Side-chain requirements of a nanobody designed against a Nocardioides sulfur carrier protein

The site on this target, the molybdopterin synthase sulfur carrier subunit from Nocardioides, poses a problem of mixed chemistry. Aromatic rings, leucines and prolines lie across its strands and loops, alongside charged side chains and a glycine-rich C-terminal tail. A binder has to cover this surface while leaving each charge either a partner or access to water.

Target sequence: MNETEVIRVRYWAAARSAAGVAEETVAVPGPVSLTALREELLARHPDGRLGDVVKVCSVLVGDRPVSSGDPAEVVVRPGETVEFLPPFAGG

Starting nanobody (VHH) sequence: EVQLVESGGGLVQPGRSLTLSCAASGFTILDALMGWYRQAPGKQRELVAAITLEEPMYADSVKGRFTISRDNAKNSIYLQMNSLRPEDTALYYCAALRRDGGLVMYWGQGTQVTVSS

Predicted complex (target, then binder):
């Protein structure tokens, strides 16, 4: 039996302040959508601050930026890391 | 064309220091989220440090030991790596996250850092 596989989540800048931690893990039985992952993260942080911040974050899955497509179609797999980075100039 | 050129890697003993440099051309670093990634053998490339106009950010594994900085006049970023450990051994990449039609990541060639007795 494999150990429970996890997605690592890292929070940077305002997202770190809003989450109150720099990093957390989400145990998942298999691939999940970015939307589902965000809902789980928001449920863990019910005071609402994280929800407002992640709406404007730049997001990486591994070393790949998530473009402006539908987040429900972005798949995150066990073993991957999701980074919530601050928005930046130019967009 | 966008170019990122790293330098400063090498072989060092544990506890020593190195400074990595990354010179950017083809864009201004003020328009990008600049950062350093590393990839150890058999592992995925991971974000180590990043810097914007606002402030630097670090992975927990390097906080307190590594310092990212930038020199806008030279269009360059640096990574000061102190108290190096064998687990810091990796190929270190300069990276620029830019909005260029869409969100795009640009990479340098990488510079090897080896921490060993």

All structures and outcomes here are computed, so prediction rather than experiment decides how each variant fares. Residues are numbered sequentially along each chain, not by an antibody scheme. Target residues are always identified as such, and all others belong to the binder.

In the starting model, L33 in CDR1 rests against target L85 and F88, and M57 in CDR2 against target W12 and P86. In CDR3, L97, L103 and M105 together cover target L60, P65 and F88, while R99 reaches target G91. The framework also takes part: R45 forms a salt bridge with target D63, W107 lies against the same aspartate, and L47 contacts target W12 and makes a backbone hydrogen bond to target R10. D60 and K63 sit near like charges, target E23 and R16 respectively.

Variant 1. D31→L, in CDR1, leaves predicted affinity essentially unchanged. The aspartate only grazes target F88 and A89, and the leucine does the same. A hydrophobic side chain apparently gains little where so little of it meets the target. The starting design remains the best design so far.

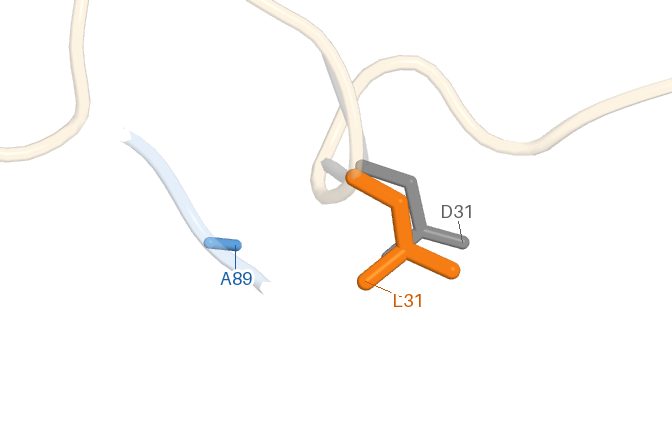
D31→L beside target A89, with the old side chain in gray, the new one in orange and the target in blue. Here and below, any dashes link polar atoms that lie close in one sampled model; the text follows the consensus of the predictions, so the two can differ.

Variant 2. M57→Y, in CDR2, is predicted to impair binding. The methionine lies against target W12 and P86, whereas the tyrosine variant cannot be placed on the target with confidence. A flexible thioether chain may adapt to these two rings in a way that a rigid, bulkier phenol cannot. M57 is retained.

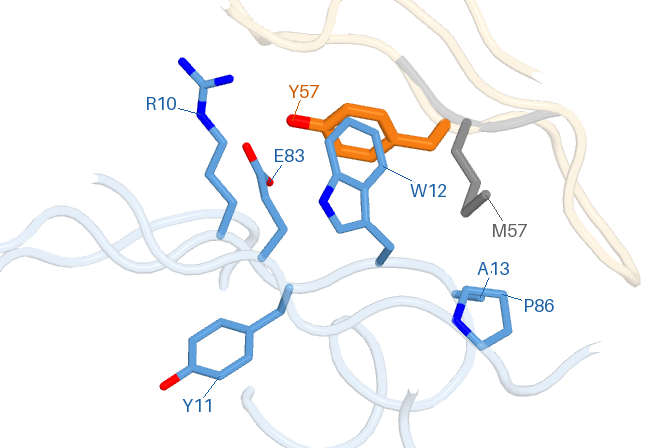
M57→Y, overlaid on the earlier design's pose, with target R10, W12, A13 and P86 among the residues drawn.

Variant 3. L30→T, in CDR1, is favored by the calculation. Neither residue keeps a consistent contact with the target, so the contacts do not explain the gain. A smaller, more polar side chain might influence the conformation of the loop that carries L33. This variant becomes the best design so far, and T30 is carried forward.

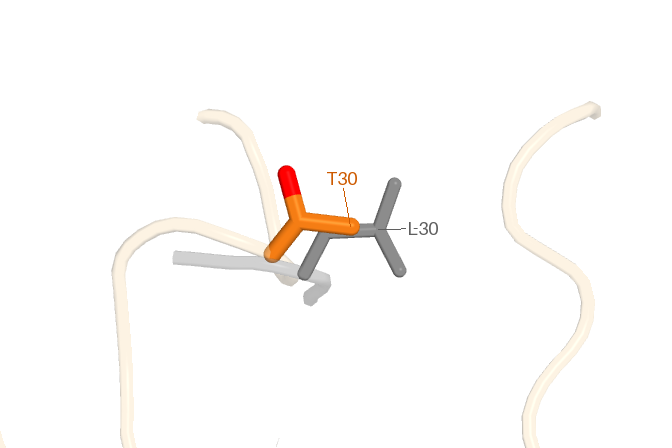
L30→T, with no target residue near enough to be drawn.

Variant 4. With L33→I in CDR1 and L103→V in CDR3, predicted affinity decreases. In the best design so far, L33 contacts target L85, and L103 contacts target P65, S67 and F88. The variant has no reliable binding geometry. Both mutations preserve hydrophobicity but move the branch point next to the backbone, and valine also shortens the reach. Shape therefore seems to matter, although the loss cannot be assigned to either mutation. Neither is kept.

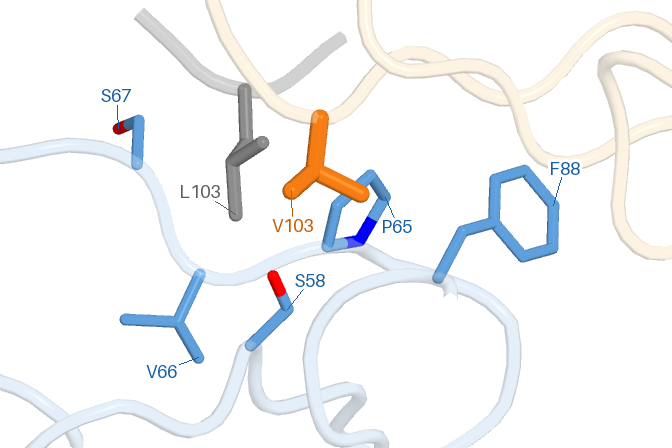
L103→V with target S58, P65, V66, S67 and F88.

Variant 5. The adjacent CDR3 mutations L97→W and R98→Y are expected to reduce affinity greatly. L97 sits against target P65 and F88, while R98 only brushes that phenylalanine. After the change, the prediction no longer settles on a clear complex. Tryptophan may be too large for the space that leucine fills, and losing the arginine may disturb the loop, but these effects are not separated here. Both mutations are discarded.

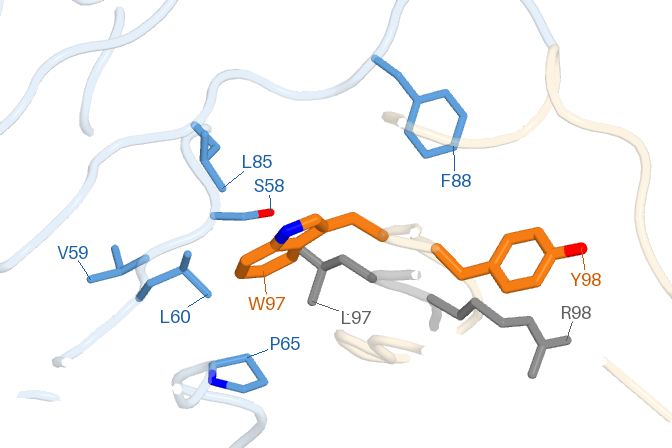
L97→W and R98→Y with target S58, V59, L60, P65, L85 and F88.

Variant 6. The combination of L33→F in CDR1 and L103→S in CDR3 is strongly disfavored by the calculation. The original leucines meet target L85 and target P65, S67 and F88 respectively, and no dependable contacts can be assigned to their replacements. Serine offers little nonpolar surface to a proline or phenyl ring, while phenylalanine adds bulk at position 33. Either could contribute, and both leucines stay.

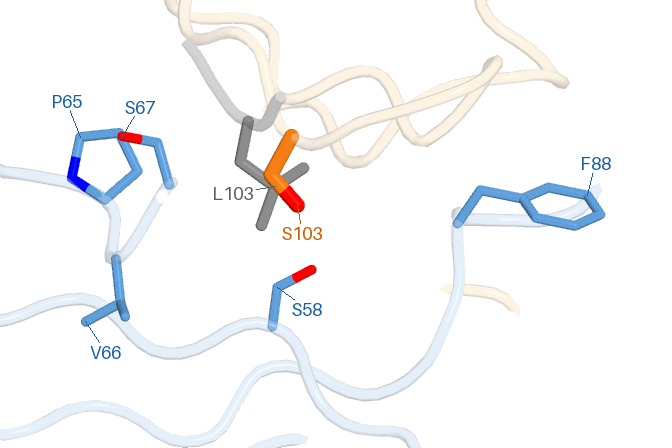
L103→S with target S58, P65, V66, S67 and F88.

Variant 7. A nanobody carrying M57→Y in CDR2 and L103→N in CDR3 is predicted to bind far more weakly. The mutations affect both the methionine on target W12 and P86 and the leucine on target P65, S67 and F88, and the binder's placement becomes uncertain. Asparagine is close to leucine in size, but its amide is costly to bury without hydrogen-bond partners. Its share of the loss is unknown, since the tyrosine is already disfavored alone. The pair is dropped.

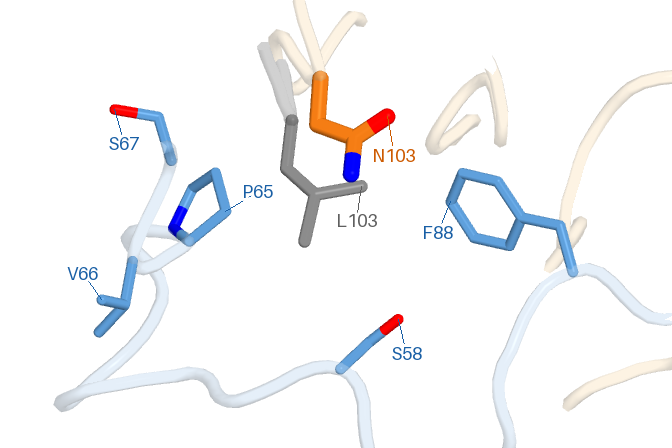
L103→N, overlaid on the earlier design's pose, with target S58, P65, V66, S67 and F88.

Variant 8. M57→Y alone, now in the T30 background, is predicted to impair binding severely. Once again, no trustworthy arrangement replaces the packing of methionine against target W12 and P86. The direction agrees with variant 2, and the size shows that tyrosine is sufficient for a large loss. Variant 7 therefore says little about asparagine at position 103. The methionine is kept.

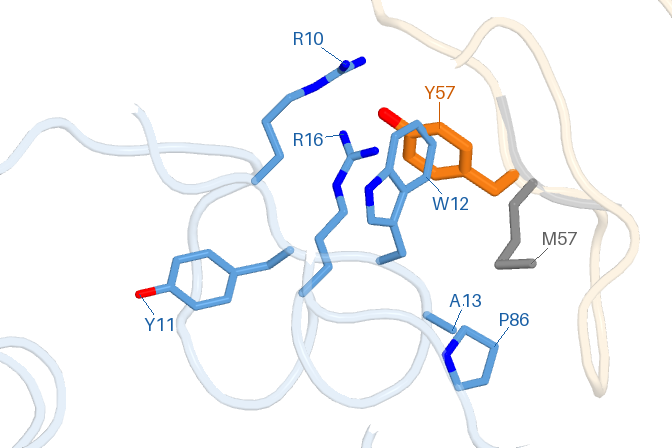
M57→Y, overlaid on the earlier design's pose, with target R10, Y11, W12, A13, R16 and P86.

Variant 9. D31→S in CDR1 together with L53→R in CDR2 is expected to enhance affinity. D31 has a marginal contact with target F88, and S31 has similarly light contacts with target F88 and A89. L53 skims target A89, whereas R53 has no persistent partner. These contacts offer no clear explanation. Exchanging a largely unengaged leucine for a well-solvated residue may help, as may a more positive charge near the target's C terminus, but neither mutation is tested alone. Both join T30 in the best design so far.

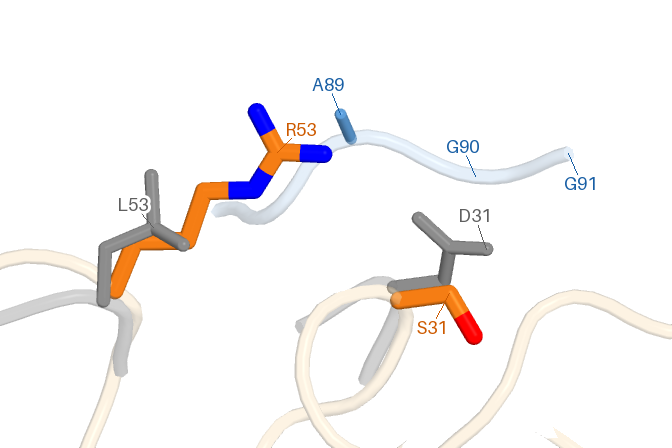
D31→S and L53→R with target A89, G90 and G91.

Variant 10. With L97→D in CDR3, predicted affinity decreases sharply. The leucine lies against target L60, P65 and F88, all nonpolar, and the aspartate variant yields no well-defined complex. A carboxylate here would probably have to shed water without finding a compensating charge. Together with variant 5, this suggests a preference for a medium-sized hydrophobic residue. L97 stays.

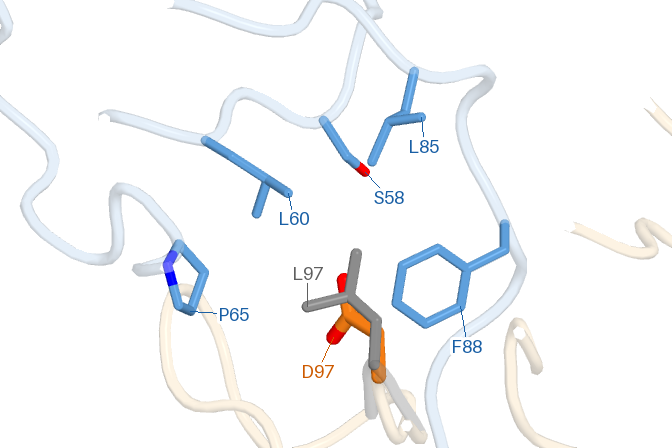
L97→D, overlaid on the earlier design's pose, with target S58, L60, P65, L85 and F88.

Variant 11. R98→D, a charge reversal in CDR3, is heavily disfavored by the calculation. The arginine makes only glancing contact with target F88, yet the variant cannot be positioned reliably. Direct contact does not account for so large an effect. R98 may instead support the shape of CDR3 or provide a favorable charge near the end of the target chain. It is retained.

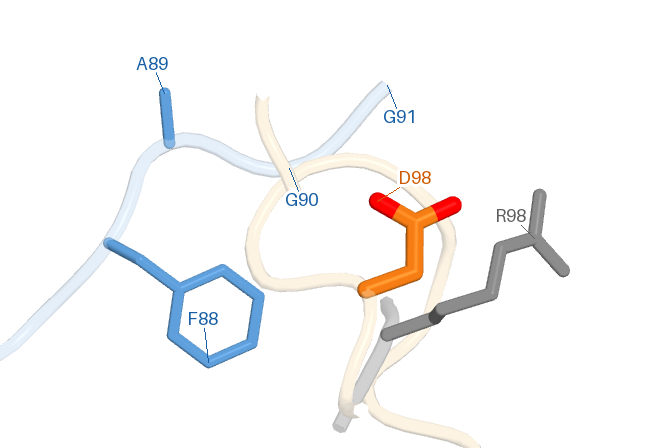
R98→D, overlaid on the earlier design's pose, with target F88, A89, G90 and G91.

Variant 12. The single CDR1 mutation L33→F is expected to reduce affinity. In the best design so far, L33 contacts target P86 and F88, whereas F33 contacts target L85 and F88. Elsewhere, R53 gains a contact with target A89, and L103 with target S67. The ring is thus accommodated, but it seems to shift the interface toward a less favorable fit, and the added contacts do not compensate. The mutation is not carried forward.

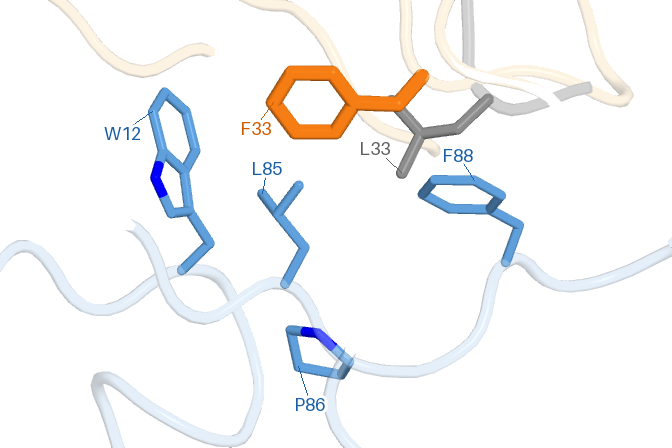
L33→F with target W12, L85, P86 and F88.

Variant 13. With V104→I in CDR3, the nanobody is predicted to bind more weakly. Valine and isoleucine both lie at the limit of contact with target P65, so the extra methylene adds no evident packing and the contacts leave the loss unexplained. A larger residue might perturb its neighbors L103 and M105, which engage the target directly. V104 is kept.

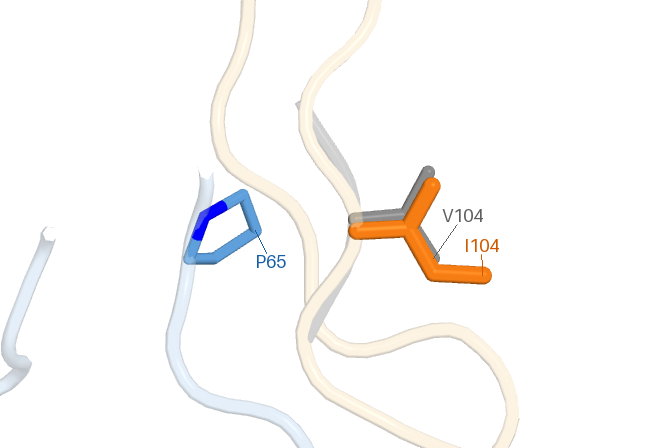
V104→I beside target P65.

Variant 14. L33→D, in CDR1, is predicted to impair binding greatly. The leucine's contacts with target P86 and F88 give way to an uncertain placement of the binder. As at position 97, the likely cost is a charge pressed against nonpolar rings. The loss exceeds that for phenylalanine, suggesting that position 33 tolerates extra bulk better than a negative charge. L33 remains.

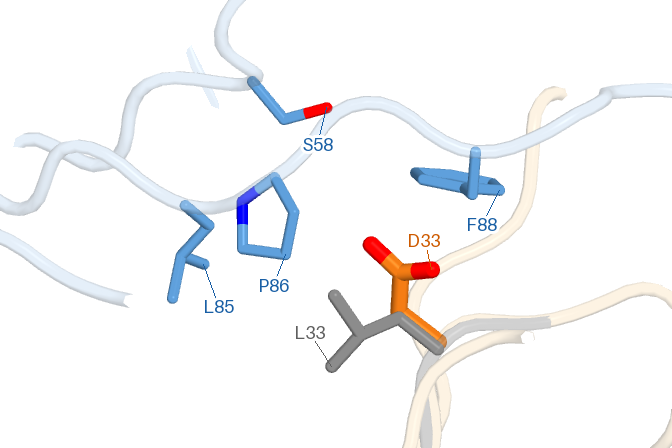
L33→D, overlaid on the earlier design's pose, with target S58, L85, P86 and F88.

Variant 15. V104→L, in CDR3, is disfavored by the calculation. Like valine, leucine scarcely reaches target P65. Elsewhere, however, the variant loses a salt bridge that framework D60 makes with target R16 in the best design so far, which may reflect a small change in binding orientation. Because isoleucine and leucine are both disfavored, size is a more plausible common cause than branching. The valine again stays.

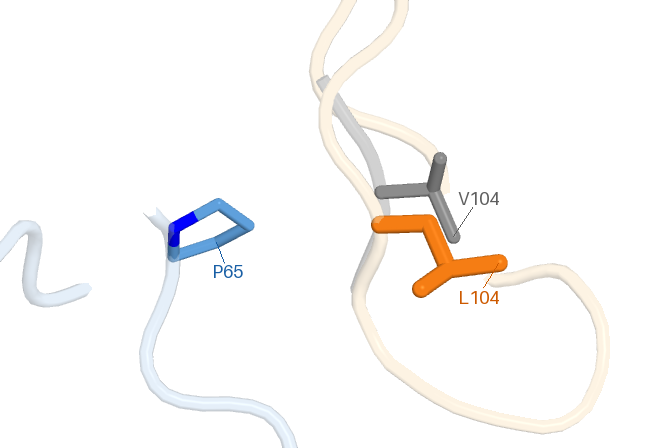
V104→L beside target P65.

Variant 16. With P56→L in CDR2, predicted affinity increases greatly. Neither proline nor leucine has a stable contact with the target, so the effect appears to be indirect. Replacing proline frees the backbone and restores an amide hydrogen, which might let the neighboring M57 settle more favorably on the target. The mutation is kept.

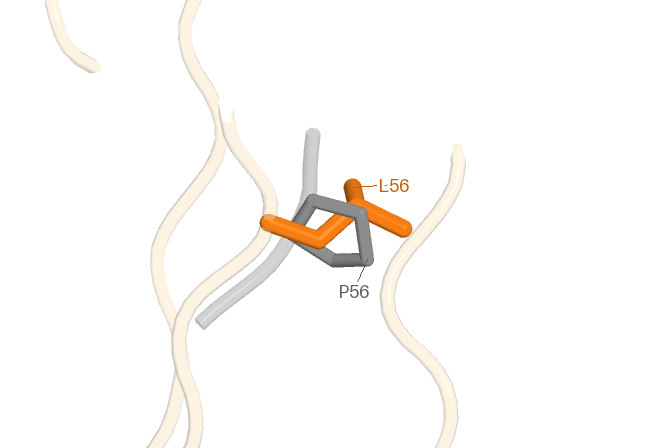
P56→L, with no target residue near enough to be drawn.

Variant 16 is the best design overall. It carries L30→T, D31→S, L53→R and P56→L, has a confidently modelled interface, and is predicted to bind far more tightly than the starting nanobody.

Final sequence: EVQLVESGGGLVQPGRSLTLSCAASGFTITSALMGWYRQAPGKQRELVAAITREELMYADSVKGRFTISRDNAKNSIYLQMNSLRPEDTALYYCAALRRDGGLVMYWGQGTQVTVSS

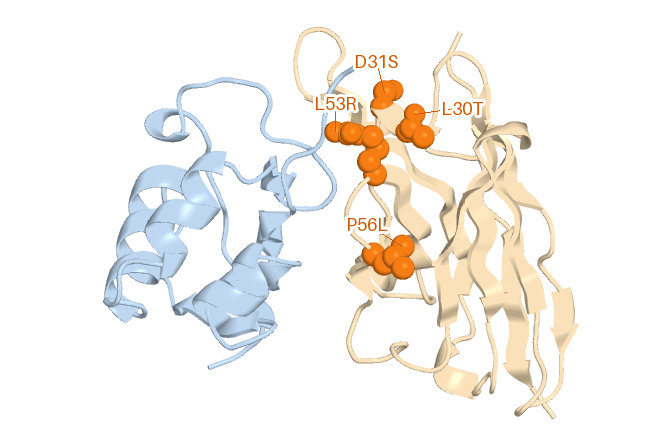
The whole final complex, with the target in pale blue, the binder in pale orange and the side chains that differ from the start as orange spheres.

For this target, the predictions favor a core of medium-sized, nonaromatic hydrophobic side chains. In the final model, L33 covers target L85, P86 and F88, and M57 covers target W12, A13 and P86. L97, L103 and M105 surround target P65, with both leucines also reaching target F88. The evidence is most direct for leucine at 33 and 97 and methionine at 57, since L103 is only mutated in pairs and M105 is untested.

Around this core, the framework supplies polar partners. R45 pairs with target D63 and D60 with target R16, while Q44 hydrogen-bonds to the backbone of target G79. L47 keeps its contacts with target R10 and W12, and W107 with target D63. These roles rest on the modelled structure alone, as none is probed by mutation.

The predictions disfavor aspartate at 33, 97 or 98, phenylalanine at 33, tyrosine at 57, and enlargement of V104 to isoleucine or leucine. They favor preserving the core together with R98 and V104, and adjusting nearby CDR1 and CDR2 positions that have little or no contact with the target: threonine at 30, serine at 31 combined with arginine at 53, and leucine in place of proline at 56.